A cysteine on a helix, with a phenylalanine one turn away and charged side chains nearby, marks the site considered here. The target is an HPt domain-containing protein from Nitrososphaerota, and the binder is a nanobody.

Target sequence: MSEEFLRVAKKEVSDDISAIGNLLKTCSTDSDVQKTASEIEKHIHKIKGLAPMMGQVEIGEVAALLDTLLKLVVSGRKIDGIYETLCSSFDTMDKKINGLDSDMLSLRSQILQVHKSVLQ

Starting nanobody: EVQLVESGGRLVRTGGSLRLSCAASGLPFGLFDVSWFRQAPGKEREVVADISGSGSSTWHADFVKGRFTISRDNAKNTVYLQMNSLKPEDTAVYYCARGNPLRRGEYKHWGQGTQVTVSS

Here is the predicted structure of the unmutated complex.
Amino acid sequence: MSEEFLRVAKKEVSDDISAIGNLLKTCSTDSDVQKTASEIEKHIHKIKGLAPMMGQVEIGEVAALLDTLLKLVVSGRKIDGIYETLCSSFDTMDKKINGLDSDMLSLRSQILQVHKSVLQ
Amino acid sequence: EVQLVESGGRLVRTGGSLRLSCAASGLPFGLFDVSWFRQAPGKEREVVADISGSGSSTWHADFVKGRFTISRDNAKNTVYLQMNSLKPEDTAVYYCARGNPLRRGEYKHWGQGTQVTVSS
Repeated sequence: MSEEFLRVAKKEVSDDISAIGNLLKTCSTDSDVQKTASEIEKHIHKIKGLAPMMGQVEIGEVAALLDTLLKLVVSGRKIDGIYETLCSSFDTMDKKINGLDSDMLSLRSQILQVHKSVLQ
Repeated sequence: EVQLVESGGRLVRTGGSLRLSCAASGLPFGLFDVSWFRQAPGKEREVVADISGSGSSTWHADFVKGRFTISRDNAKNTVYLQMNSLKPEDTAVYYCARGNPLRRGEYKHWGQGTQVTVSS
């Protein structure tokens, strides 16, 4: 049961990461993200909840920051750089969940730096 | 917008050394993979070396292995190509390119290139 939960949680987190990548492939600009943000936020919210439960604390922390940003975009706030932040986050999370070379701590720090006026 | 600017290309003698720089802007550096390519007159562009966003994983083409070394300094937002034991065959325009975060194996942003000329 515990092993089965972890297996299912990893698959769900991986599927949500992949769905974000697919949504981003339909975007090219921050404005395009505005139109897709609600759907992206749903996947990010699930990752935020599930990733820590399967031992992916760093993915969960990044997802929490992205969830905050995306909720603001959904509310109508324009966030410069949101498209590139989401693309870089997808790439790093995808590498991490697949056991490839990644740097989740550097990603987290750079999200905080780029969006500090919004995230304080 | 991501911008890559190469520099350091010049005329050098056979057996000489040269260090190329690729300065990145528009994103927090350290989030994306970078590759060096070269294109000699009348030839197709070919990959010379790759480096991961963290700098922990590198690859070099066989025709430059042992002579060229890719590296990066994320604090300076710069990727380097150290070229030693230069040969006339290394004469080319050298480009840096960003790996596409949404489609691995593809490249999204290219620099304008820097000319390296190796004289006999």

Every structure and outcome described here comes from computation, not from experiment. Residues are numbered sequentially along each chain, without an antibody numbering scheme.

The starting nanobody meets the target mainly through its CDR1 and CDR3 loops. Each candidate carries mutations in the binder and is compared with the reference, meaning the best design so far.

Q: The first candidate combines L31F, S56D, L102P and R103N. In CDR1, L31 rests on target L107 and Q110, and in CDR2, S56 grazes target D101. In CDR3, L102 lies against target L24, K25, C87 and F90, while R103 touches that same lysine. How does it fare?

A: It ranks far lower, with no reliable placement on the target. Proline may distort CDR3 and give up leucine's hydrophobic contacts, but no single mutation can be blamed.

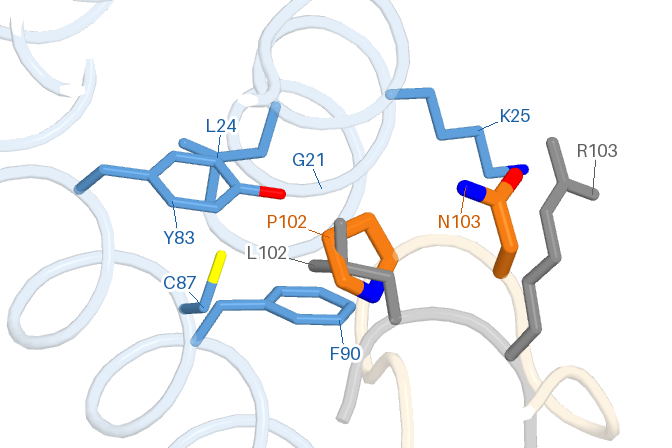
L102P and R103N near target L24, K25, C87 and F90, with old side chains gray, new ones orange and target residues blue. In every panel, a dashed line is a polar contact in that particular model; the text goes by what most predictions agree on, which may be fewer bonds.

Q: Binder R98, at the base of CDR3, forms a salt bridge with target E84. What does R98N do?

A: It is predicted to weaken binding. N98 has no lasting target contact, probably because a short, neutral amide cannot replace arginine's reach and charge. Binder R103 is no longer close to the like charge of target K25, but that evidently does not compensate.

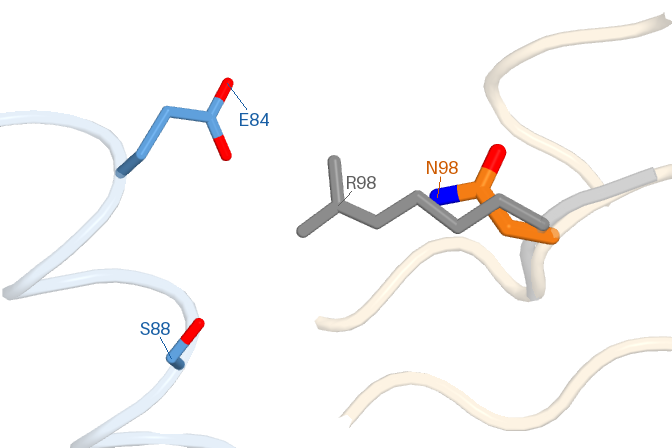
R98N beside target E84 and S88.

Q: G53 in CDR2 has no consistent contact with the target. What follows from G53S?

A: The ranking hardly moves, and the reference stays. Serine finds no partner either, which suggests that a small side chain is tolerated here without adding anything.

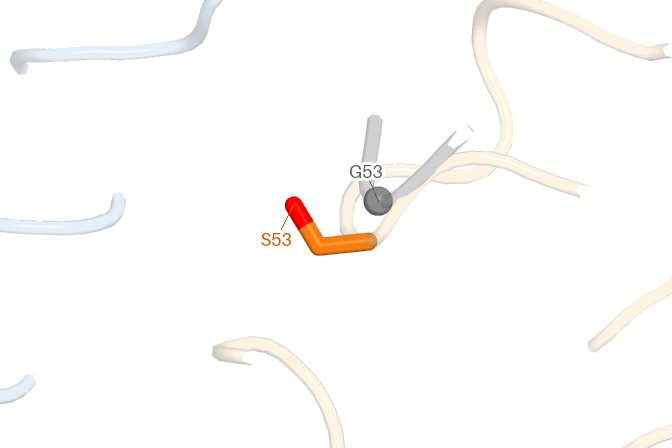
G53S, with no target residue near enough to show.

Q: Binder L102 sits among target L24, K25, C87 and F90. How does L102Y compare?

A: It is inferior by the score. Tyrosine keeps those neighbors, adds target G21 and D91, and hydrogen bonds to the latter's backbone. However, the binder shifts, gaining other CDR3 hydrogen bonds while its D33 loses a salt bridge to target K95. Fitting the larger ring seems to cost more than the added contacts return.

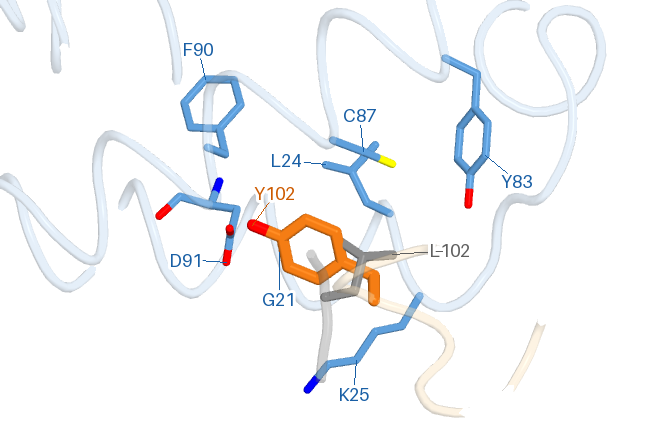
L102Y among target G21, L24, K25, C87, F90 and D91.

Q: In CDR1, P28 and F29 brush target V114 and Q110 respectively, and L31 meets target L107 and Q110. In CDR3, R104 pairs with target D94. What comes of P28F, F29L, L31F and R104K together?

A: The predicted effect is negative. F28 lies against target Q110 and V114, and F31 extends to target T85, S88 and V114, but L29 loses touch and K104 pairs with target D91 instead. A mixed candidate like this can hide a helpful mutation behind a harmful one.

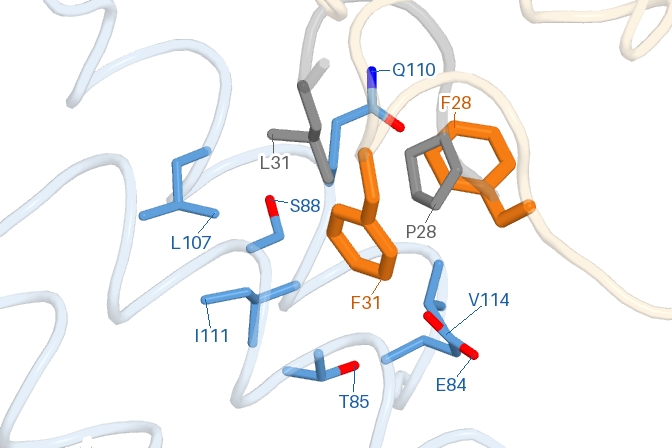
L31F and P28F near target T85, S88, L107, Q110 and V114.

Q: S54 and S57 in CDR2 lightly touch target D103 and D101 respectively. In CDR3, P101 rests on target C87 and D91, and R104 pairs with target D94. What about S54H, S57K, P101V and R104D?

A: This candidate is far inferior by the score, and its docking is uncertain. R104D puts a negative charge by target aspartates, so repulsion is a plausible cause, though the other mutations may contribute.

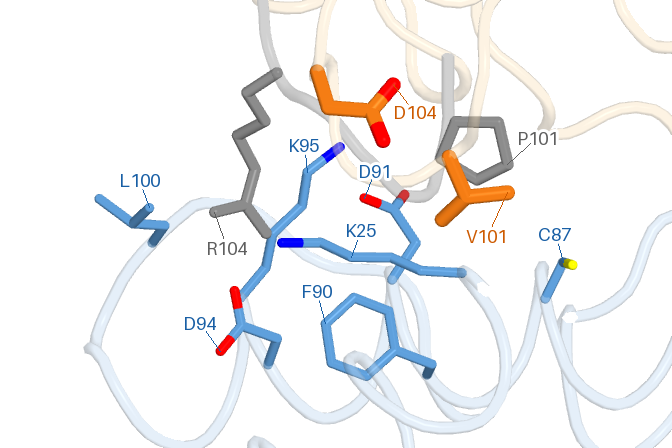
P101V and R104D near target C87, D91, D94 and K95.

Q: Binder L31 leans on target L107 and Q110. What happens with L31N alone?

A: Binding is predicted to weaken greatly, and no dependable arrangement emerges. Asparagine is close to leucine in size but polar, so this position probably needs a hydrophobic side chain.

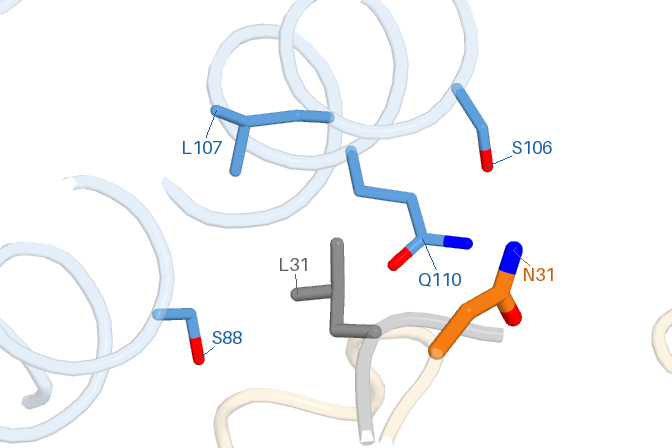
L31N, overlaid on the reference pose, near target S88, L107 and Q110.

Q: G30 in CDR1 just reaches target Q110. How does G30N fare?

A: It ranks about level with the reference and is not kept. N30 hydrogen bonds to target Q110, but such a bond may merely replace those both groups would make with water.

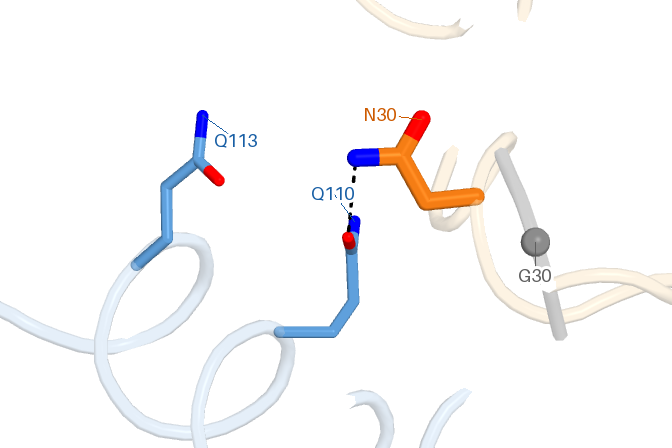
G30N beside target Q110 and Q113.

Q: Binder P28, F29 and S52 skim target V114, Q110 and D101 respectively, and binder R98 pairs with target E84. What results from P28N, F29L, S52A and R98T, spread over all three loops?

A: The predicted effect is strongly negative. N28 only grazes target E84 and V114, and the other mutated residues hold no contact. Despite new hydrogen bonds elsewhere, losing the R98 salt bridge probably hurts, as R98N suggests, though it need not explain the whole drop.

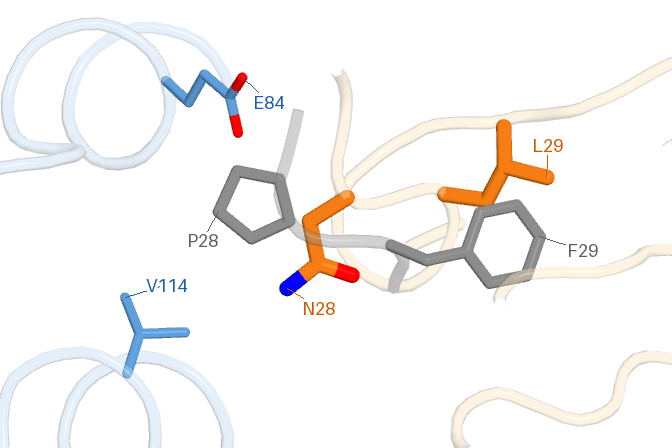
F29L and P28N near target E84 and V114, with the old binder overlaid on the new pose.

Q: Binder L31 still contacts target L107 and Q110. What happens with L31F alone?

A: It ranks higher and becomes the reference. F31 spreads across target E84, T85, S88, Q110, I111 and V114. Together with L31N, this suggests that a broad nonpolar side chain suits the surface between these helices. The earlier candidates containing L31F were probably held back by their other mutations.

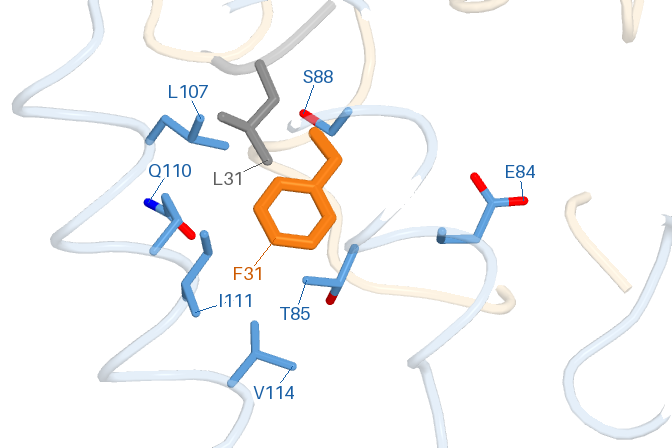
L31F against target E84, T85, S88, Q110, I111 and V114.

Q: D33 in CDR1 forms a salt bridge with target K95 but also sits near the like charge of target D91. What does D33Y do?

A: It is predicted to weaken binding sharply, leaving the binder without a credible position. The salt bridge seems to outweigh the nearby repulsion, and the ring may also be too bulky.

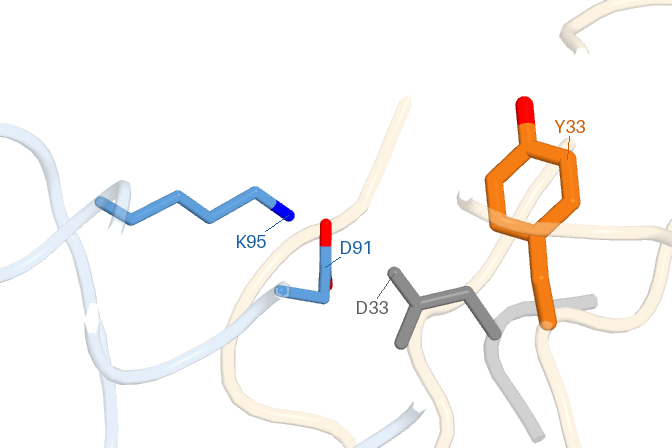
D33Y beside target D91 and K95.

Q: Binder D33 pairs with target K95, and binder S54 now hydrogen bonds to target D103. In CDR3, R103 touches target K25, while R104 bridges to target D91 and D94. How do D33Q, S54D, R103V and R104P fare together?

A: They rank far lower, with no trustworthy model of the complex. Removing salt bridges while placing an acid by target D103 probably spoils the charge match, although the individual effects cannot be separated.

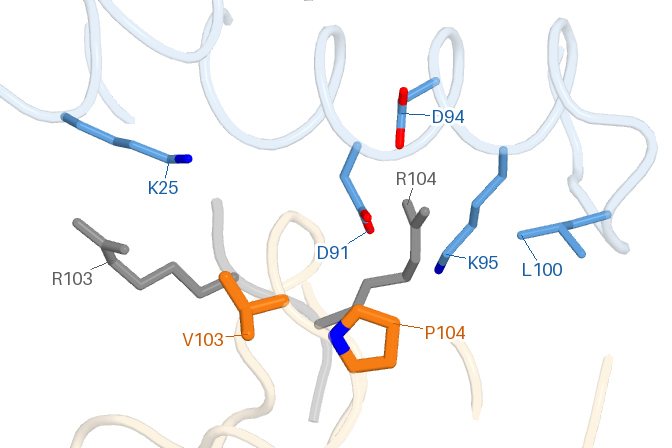
R104P and R103V, overlaid on the reference pose, near target K25, D91 and D94.

Q: P28 in CDR1 now rests against target V114. What is the effect of P28E?

A: By the score it is far inferior, and its placement is unresolved. A likely reason is that glutamate brings a charge next to a nonpolar valine and near the acidic target E84.

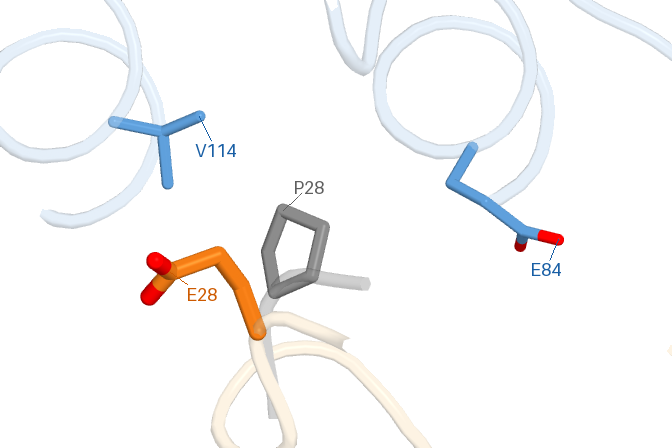
P28E, overlaid on the reference pose, near target E84 and V114.

Q: P101 in CDR3 lies on target C87 and D91. How does P101F compare?

A: It ranks lower. F101 keeps both contacts and adds target S88, so its own contacts do not explain the loss. Proline may help shape the loop, and binder R104 now comes close to the like charge of target K95.

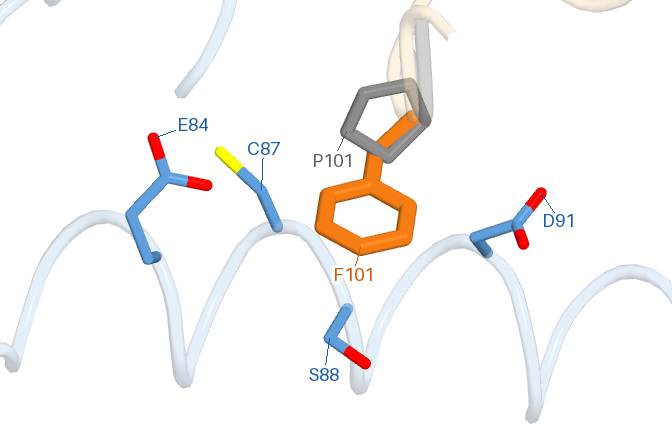
P101F near target C87, S88 and D91.

Q: Binder P28 still has target V114 as its partner. What is the effect of P28Y?

A: It is predicted to strengthen binding, and it joins L31F in the reference. The binder shifts, and Y28 covers target E84, T85, S88, L107, Q110 and V114, with a hydrogen bond to T85. Binder F31 now reaches target S106, and the backbone of binder L27 bonds to target Q110. The two rings probably fill this surface better than one.

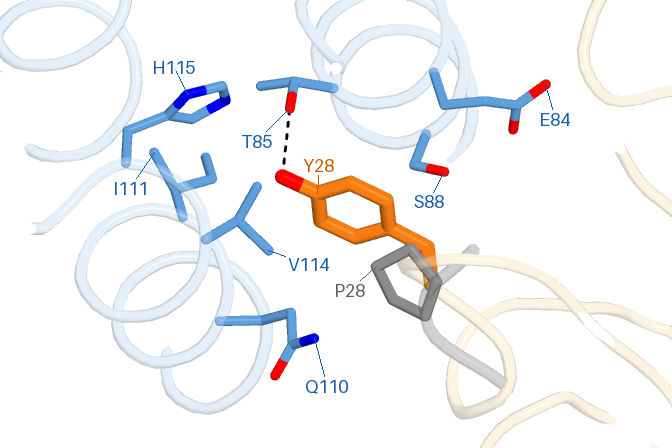
P28Y near target E84, T85, S88, Q110 and V114, with the old binder overlaid on the new pose.

Q: G53 in CDR2 remains without a regular target partner. What follows from G53P?

A: The predicted effect is large and negative. P53 only brushes target Q110, while the binder moves and its L27 loses hold of target Q110 and V114. In this sequence, stiffening CDR2 may disturb how CDR1 sits.

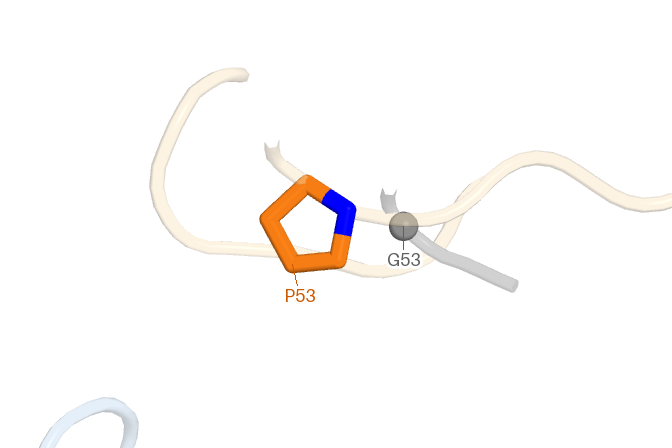
G53P, with no target residue close enough to appear.

Q: Binder Y28 lies between the helices bearing target T85 and Q110, and hydrogen bonds to T85. What does Y28F do?

A: The candidate is inferior by the score. F28 keeps much the same neighbors but lacks that hydrogen bond, and binder D33 loses its salt bridge to target K95. Since only a hydroxyl is removed, that group probably helps position the loop.

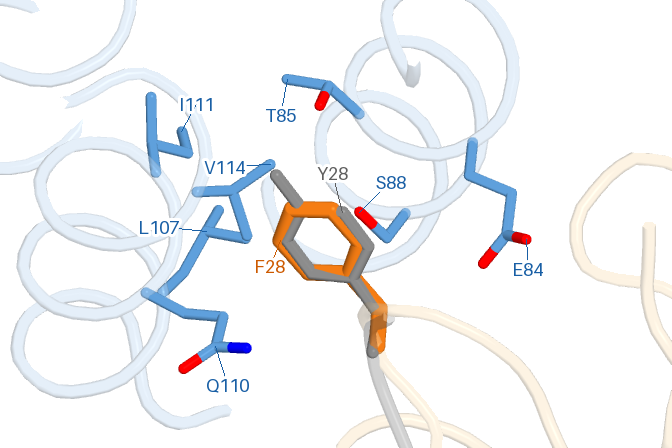
Y28F among target T85, S88, L107, Q110 and V114.

Q: Binder G30, G53 and G99, one in each loop, make no sustained target contact, and binder S54 grazes target D101. What comes of G30P, G53P, S54N and G99K?

A: This candidate is superior by the score, and all four mutations enter the reference. The contacts do not explain why: P30 and K99 have no stable partner, while P53 and N54 merely skim target K95 and D101 respectively. Replacing flexible glycines may steady the loops. G53P ranks far lower alone, so its effect appears to depend on its companions.

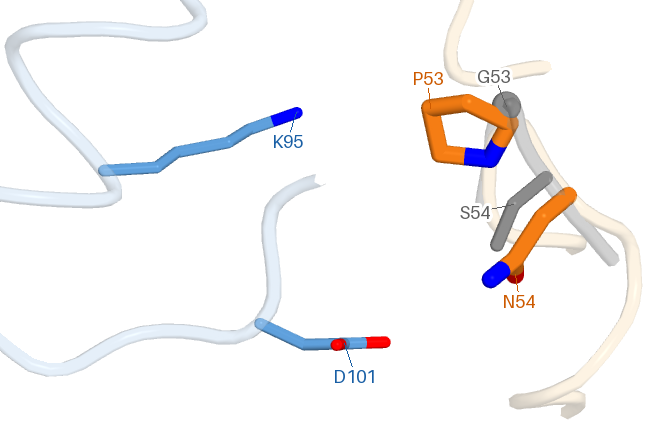
S54N and G53P near target K95 and D101.

Q: P53 in CDR2 lightly touches target K95. How does P53Y fare?

A: It ranks far lower. Y53 hydrogen bonds to the backbone of target D103 and L107, and the binder changes position. As with L102Y, accommodating a large ring may compromise the wider fit.

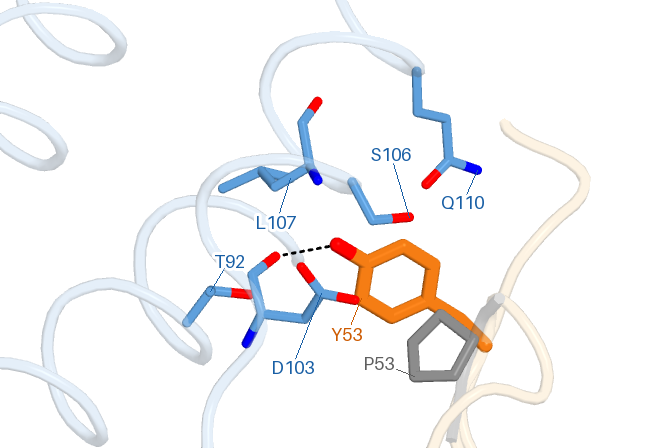
P53Y near target D103, S106 and L107, with the old binder overlaid on the new pose.

The best design carries P28Y, G30P, L31F, G53P, S54N and G99K. It ranks far higher than the start, and its interface is predicted with confidence.

Final nanobody: EVQLVESGGRLVRTGGSLRLSCAASGLYFPFFDVSWFRQAPGKEREVVADISPNGSSTWHADFVKGRFTISRDNAKNTVYLQMNSLKPEDTAVYYCARKNPLRRGEYKHWGQGTQVTVSS

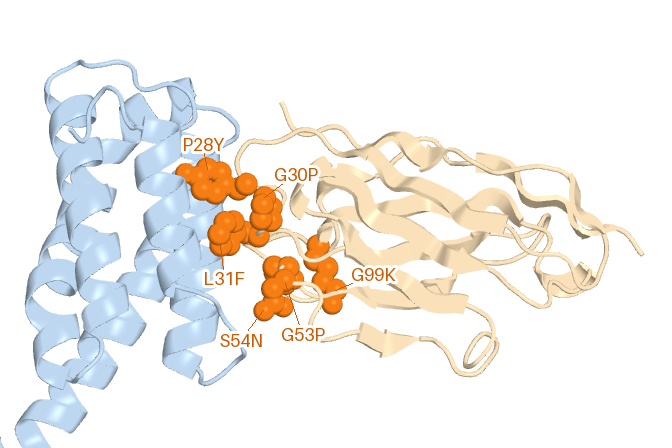
The final complex, with the target pale blue, the binder pale orange and side chains that differ from the start as orange spheres.

Against this target, the predictions favor aromatic CDR1 side chains on the helical surface around target T85, S88, L107, Q110 and V114. Binder position 28 does best with tyrosine, whose hydroxyl can bond to target T85, and position 31 with phenylalanine. In CDR3, they favor keeping the compact P101 and L102 around target C87, with the leucine reaching target L24 and F90.

Around these patches, the predictions favor matched charges: binder D33 with target K95, binder R98 with target E84, and binder R104 with target D94, although R104 is only ever mutated alongside other residues. The mutations at binder positions 30, 53, 54 and 99 are supported only as a set.

The binder changes to avoid are an acid at 28, a small polar residue at 31, loss of the salt bridges, and large rings at 33, 53, 101 or 102. An added contact is not enough to raise a design's rank, so each should be weighed against what happens across the rest of the modelled interface.